# Side-chain substitutions in a minibinder for ureidoglycolate lyase

Target, ureidoglycolate lyase from Burkholderiaceae: MRQLSLEPLTKDRFAPFGDVIEIAGHSGFQINDGMATRYHDLARIDVSQEQGRPIVSIVTARPNTPPYLVNCLQRYPLSSQAFVPLTGHPFIVVVAEAEADTAAAPKRLSAFVTDGKQGVNYRPGIWHHTLIVPDGDAAFLAIDRGGPGKNCDQHWLKESERVVLTWATGDQRAL

Starting minibinder, 77 residues: SEGEKEAKEFKLIKELVAEMQELMKEAEKVKSEKDLMKLFKKFRKAYKKAEKSPKREKVFNELLKEVLEILEEKEKQ

Predicted structure:
């Protein structure tokens, strides 16, 4: 196992894995006689496979304590999964890159830290770890699938594939 | 007083360094998943004490890097 550095979440770096839901970098357009701005179509929600339907949930989370060992990944082959912060808290997302062509392709893990104003939407089947909250009690709006069928695969990482995340108060939020 | 606060901080840094040096010795002895999970629990406990001060938090992160290097070297063998 080895330490994996956190990098800032950006649209370009996250593009292989899904969408970044954010206002920054978008001009939007005015609606309601200029009283509001719409930032349109930020994420592709894909939940309909095998008679799925979109569901909306709230996830609350307590902060994790570093060092954090990432020893497993999960994926949802039938659906996208979106998380949007409700409380302005940064969070950490861990994903497996597509360079490895097998279900056990965790050699190219990436870890992103958000600025508290960004959401994410994983495309169907992307290997990822559960959300990690570095500081403060956080809440998220979740949009994912309700419906029949098996929609959760797990993969346990070999010792050589595991990564350790660490962060410091203040420094991680400044990213 | 500033002198008392500074002396207390120095003592806490020394205690942290000693604790992390013991964790380095434990890292050399890790042979199982159970050993590894126990080691990580001790890291998190030490972090909870260190996070209260920017100086101690920096020292923790520097020493943690050394411990992780020990674990990585063991994996190559």
């Amino acid at each position: 196992m080895r330490q994996l550095s956190l990098e800032p979440l950006t649209k370009d770096r996250f593009a292989p894995f899904g969408d970044v839901i954010e206002i920054a970098g978008h001009s939007g357009f005015q609606i309601n006689d200029g009283m509001a701005t719409r930032y349109h179509d930020l994420a592709r929600i894909d939940v309909s496979q095998e008679q799925g339907r979109p569901i909306v949930s709230i996830v609350t989370a307590r902060p994790n304590t570093p060092p954090y060992l990432v020893n497993c990944l999960q994926r949802y082959p039938l659906s996208s999964q979106a998380f949007v912060p409700l409380t302005g808290h940064p969070f950490i997302v861990v994903v497996a890159e597509a360079e490895a062509d097998t279900a056990a392709a965790p050699k190219r893990l990436s870890a992103f830290v958000t600025d508290g104003k960004q959401g994410v939407n994983y495309r169907p089947g992307i290997w990822h770890h559960t959300l990690i909250v570095p500081d403060g009690d956080a809440a998220f709006l979740a949009i994912d699938r309700g419906g029949p069928g098996k929609n959760c695969d797990q993969h346990w990482l070999k010792e050589s594939e595991r990564v350790v995340l660490t962060w410091a108060t203040g420094d991680q939020r400044a990213l | 007083s500033e002198g008392e606060k500074e002396a207390k901080e120095f003592k806490l840094i020394k205690e942290l360094v000693a604790e992390m040096q013991e964790l380095m010795k434990e890292a050399e002895k890790v042979k199982s998943e159970k050993d590894l999970m126990k080691l990580f629990k001790k890291f998190r406990k030490a972090y909870k004490k260190a996070e209260k001060s920017p100086k101690r938090e920096k020292v923790f992160n520097e020493l943690l890097k050394e411990v992780l290097e020990i674990l990585e070297e063991k994996e190559k063998q």

Binder helices 2 and 3 lay against a site formed mostly by target loops. Target Met1, Pro67, Leu69 and Val164 offered a nonpolar surface, bordered by Glu159 and Arg162 on one side and by Thr65, Pro66 and Thr169 on the other.

All structures and binding changes described here were predicted by computation, not observed in experiments. Each candidate was made from, and compared with, the best design so far, called the template.

## 1. E57S

E57S left predicted affinity essentially unchanged. On binder helix 3, Glu57 had touched target Ala168 and hydrogen-bonded to the Thr169 backbone. Serine made no lasting contact, which suggested that those interactions contributed little. The starting design remained the template.

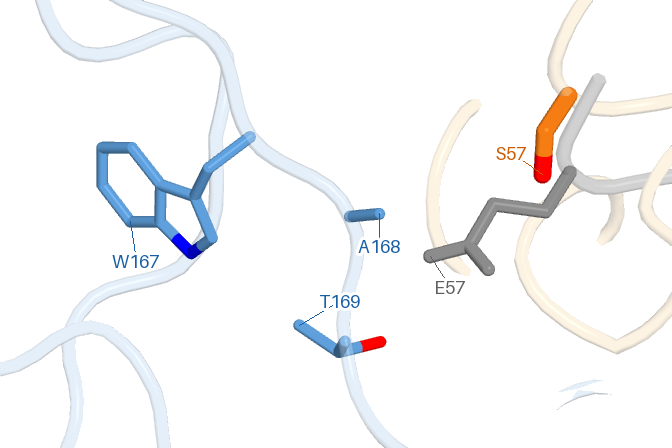
E57S, with the old side chain in gray, the new one in orange, and target Trp167, Ala168 and Thr169 in blue. The close-ups each come from a single predicted structure, whose polar contacts are dashed; the text follows the consensus of the predictions, so the two can differ.

## 2. F43W

F43W caused a large predicted loss and was discarded. Binder Phe43, on helix 2, had rested against target Pro67, but the candidate could not be placed reliably on the target. The larger indole ring may have been too bulky for this space.

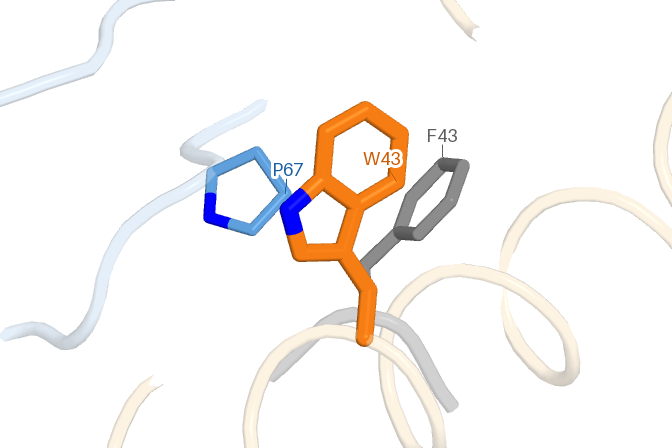
F43W beside target Pro67.

## 3. Y47N

With Y47N, predicted affinity stayed about level, so the template was retained. Binder Tyr47, on helix 2, had packed against target Pro66. Asparagine instead hydrogen-bonded to that residue's backbone, while binder Lys48 lost contact with target Thr65. The new bond may have offset the lost packing.

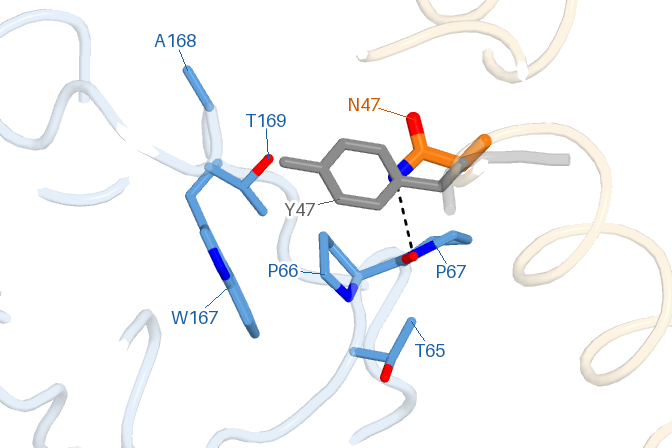
Y47N with target Thr65, Pro66, Pro67 and Thr169.

## 4. L64K

Predicted affinity was much lower with L64K, which was rejected. Leu64, on binder helix 3, had lain against target Pro67 and Thr166; with lysine, no dependable binding arrangement emerged. The cost of burying a charge in a largely nonpolar contact was a likely cause.

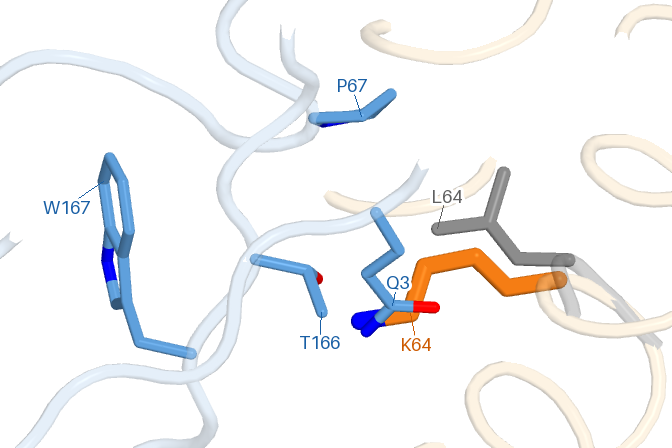
L64K laid onto the earlier design's pose, with target Gln3, Pro67, Thr166 and Trp167.

## 5. E33D

E33D gave a predicted gain and entered the template. At this helix 2 position, both acids formed a salt bridge with target Arg162, although aspartate also sat near the like charge of target Glu159. The contacts alone did not explain the gain; perhaps the shorter side chain gave up less freedom in forming the bridge.

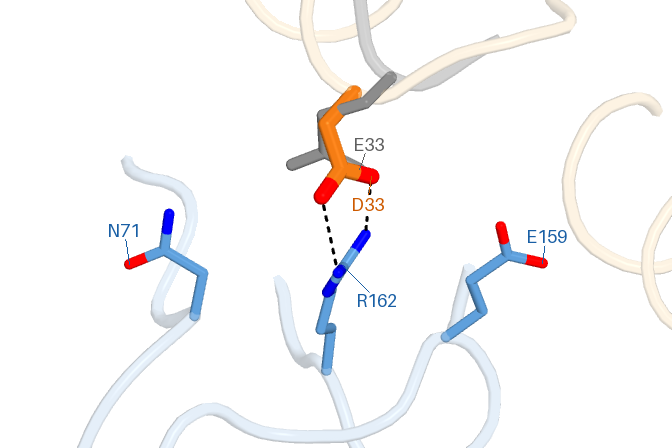
E33D with target Asn71, Glu159 and Arg162.

## 6. K48Y

K48Y brought a large predicted loss and was dropped. Binder Lys48, on helix 2, had leaned on target Thr65, whereas the candidate's placement was uncertain. A rigid aromatic ring may not have fitted where a flexible chain had.

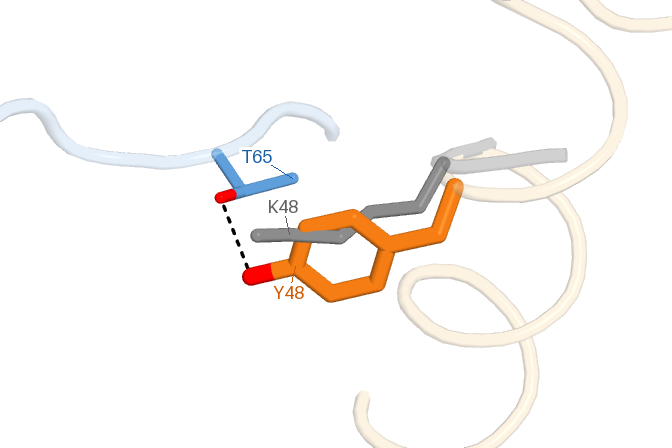
K48Y beside target Thr65.

## 7. L36R

L36R made little difference to predicted affinity and was not adopted. On binder helix 2, arginine traded leucine's packing against target Met1 and Leu69 for a salt bridge with Glu159. Other contacts were rearranged too: binder Phe40 reached target Tyr68, for example, while binder Phe43 left target Pro67. These changes apparently balanced.

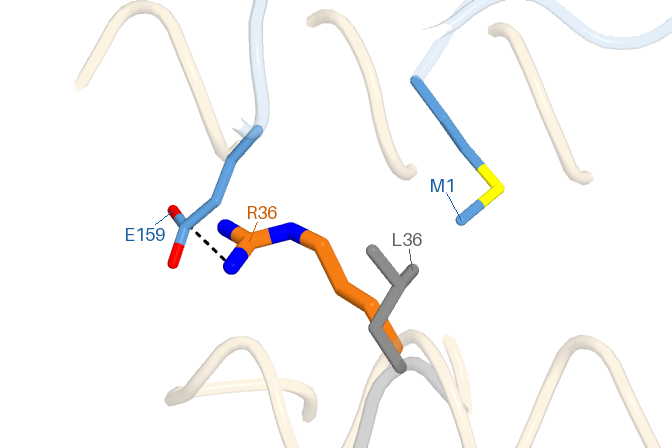
L36R with target Met1 and Glu159, the old binder laid onto the new pose.

## 8. E75M

E75M was predicted to be roughly neutral, and the template stood. Glutamate and methionine at this helix 3 position both lay against target Glu159, suggesting that the contact did not depend much on charge.

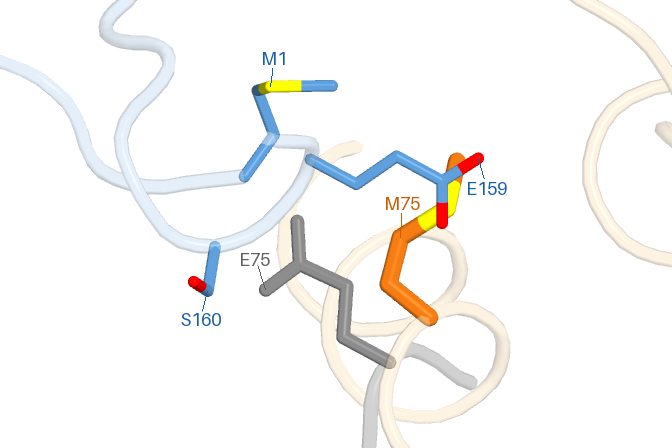
E75M with target Met1, Glu159 and Ser160.

## 9. R44Q

Predicted affinity was higher with R44Q, which joined E33D in the template. Binder Arg44, on helix 2, had packed against target Thr65. Glutamine preserved that contact and added hydrogen bonds to the backbone of target Thr65 and Pro67. Loops often leave backbone groups free to pair, and the shorter, neutral side chain probably had a suitable reach for them.

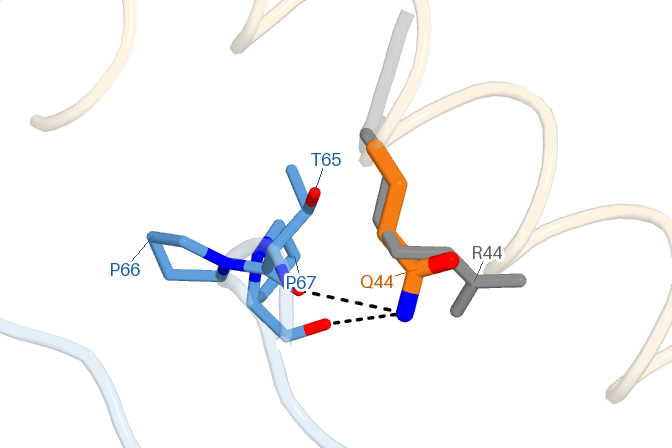
R44Q with target Thr65, Pro66 and Pro67.

## 10. F40K

F40K lowered predicted affinity sharply and was rejected. From binder helix 2, Phe40 had covered target Met1, Pro67, Leu69 and Val164. The lysine candidate gave no convincing complex, probably because a charged chain could not replace a ring at the center of the hydrophobic patch.

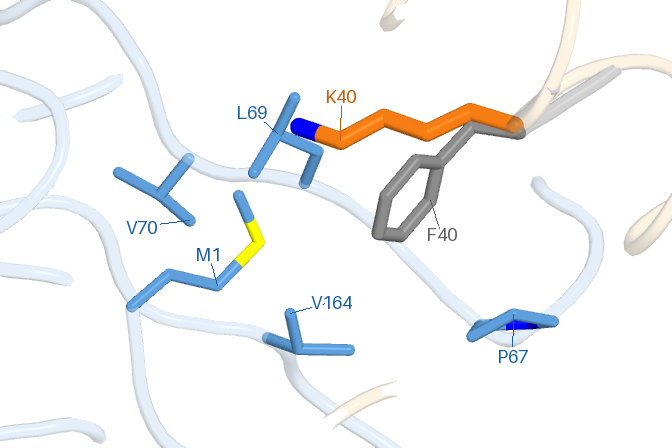
F40K laid onto the earlier design's pose, with target Met1, Pro67, Leu69 and Val164.

## 11. F43L

F43L produced a predicted gain and was carried forward with E33D and R44Q. Leucine maintained the contact with target Pro67. Elsewhere, target Met1 lost contact with binder Phe40 but formed a backbone-to-backbone hydrogen bond with binder Leu68. Taken with F43W, this suggested that less bulk at position 43 let the helices settle more favorably.

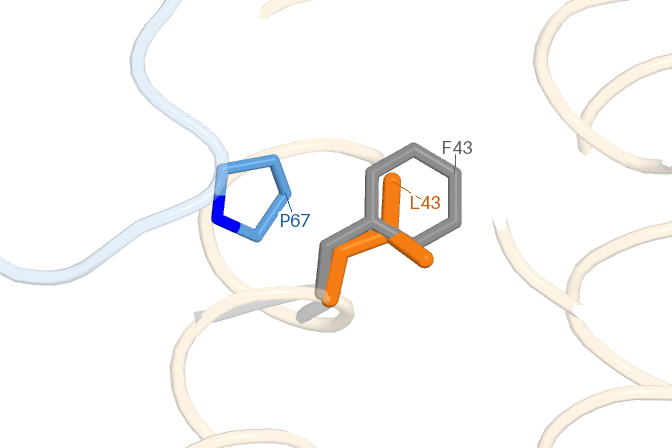
F43L beside target Pro67.

## 12. L36E

L36E led to a predicted loss, so leucine was kept. Glutamate still touched target Met1 and Leu69 and even added a salt bridge with Arg162, so the contacts offered no obvious cause. Since arginine had been tolerated, the difficulty may have been additional negative charge in the region of binder Asp33 and target Glu159.

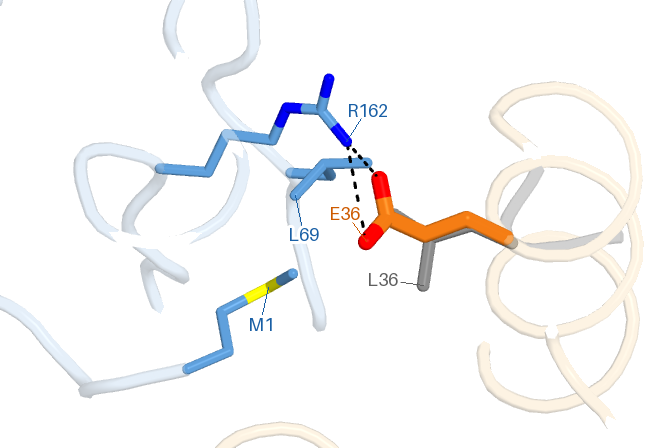
L36E with target Met1, Leu69 and Arg162.

## 13. L64H

The L64H candidate had far lower predicted affinity and was set aside. Histidine met target Pro67 as leucine had, but the binder shifted, and its Leu68 lost both the backbone bond to target Met1 and the packing against Gln3. As with lysine, a more polar side chain seemed poorly suited to position 64.

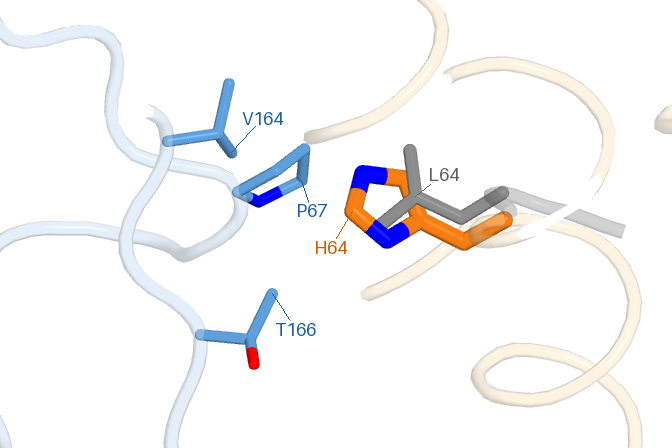
L64H with target Pro67, Val164 and Thr166.

## 14. Y47V

Y47V resulted in a large predicted loss and was not kept. In this template, binder Tyr47 lay against target Pro66 and Thr169 and hydrogen-bonded to the latter's backbone and side chain. Valine only grazed target Thr65 and Pro66. Asparagine had been tolerated, albeit in an earlier template, so the position may have needed a side chain able to reach a hydrogen-bond partner.

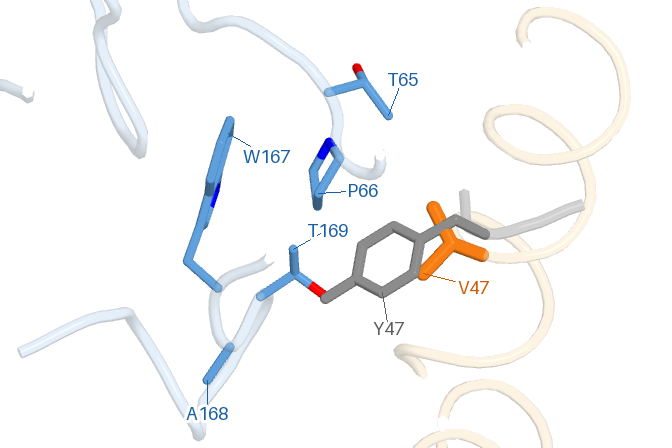
Y47V with target Thr65, Pro66 and Thr169.

## 15. L43M

L43M left predicted affinity about the same, and the template kept leucine. Methionine made the same contact with target Pro67, consistent with a preference for medium-sized nonpolar side chains over aromatic rings here.

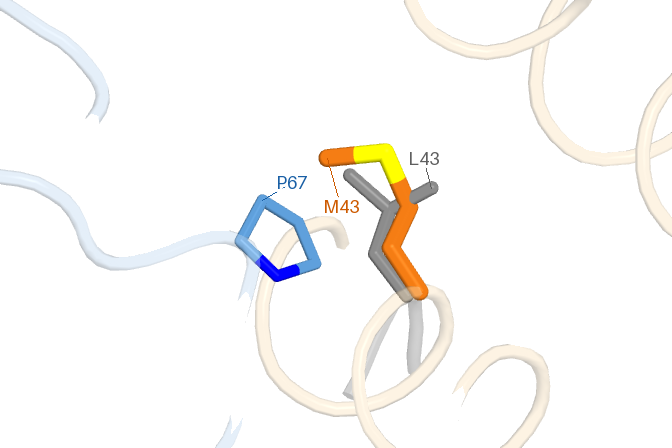
L43M beside target Pro67.

## The final design and what the target favored

The best design carried E33D/F43L/R44Q. Its predicted affinity was much higher than that of the starting design, and its interface was modelled with confidence.

Final sequence: SEGEKEAKEFKLIKELVAEMQELMKEAEKVKSDKDLMKLFKKLQKAYKKAEKSPKREKVFNELLKEVLEILEEKEKQ

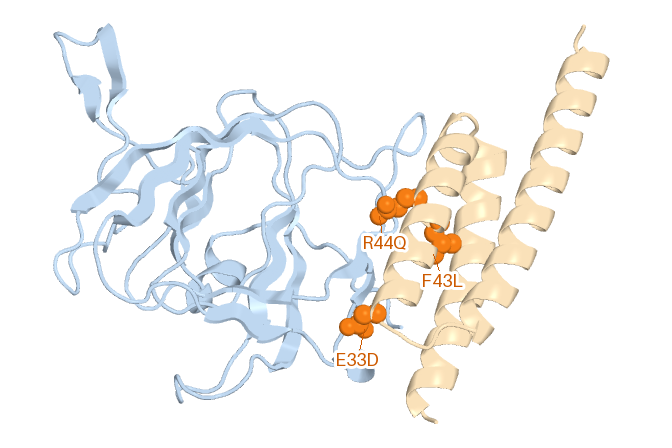
The final complex, with the target in pale blue, the binder in pale orange and the E33D/F43L/R44Q side chains as orange spheres.

The predictions favored a nonpolar center on the binder. Its Phe40 covered target Pro67, Leu69 and Val164, while its Leu64 and a leucine or methionine at position 43 also met target Pro67. Binder Phe60 and Leu68 added to this packing but were never varied.

Around that center, the predictions favored polar groups of suitable reach: binder Asp33 for target Arg162, binder Gln44 for the backbone of target Thr65 and Pro67, and a hydrogen-bonding residue such as tyrosine at binder position 47. Binder positions 57 and 75 each tolerated the one substitution tried.

The binder changes to avoid, by these predictions, were lysine at position 40, lysine or histidine at 64, tryptophan at 43, tyrosine at 48, valine at 47 and glutamate at 36.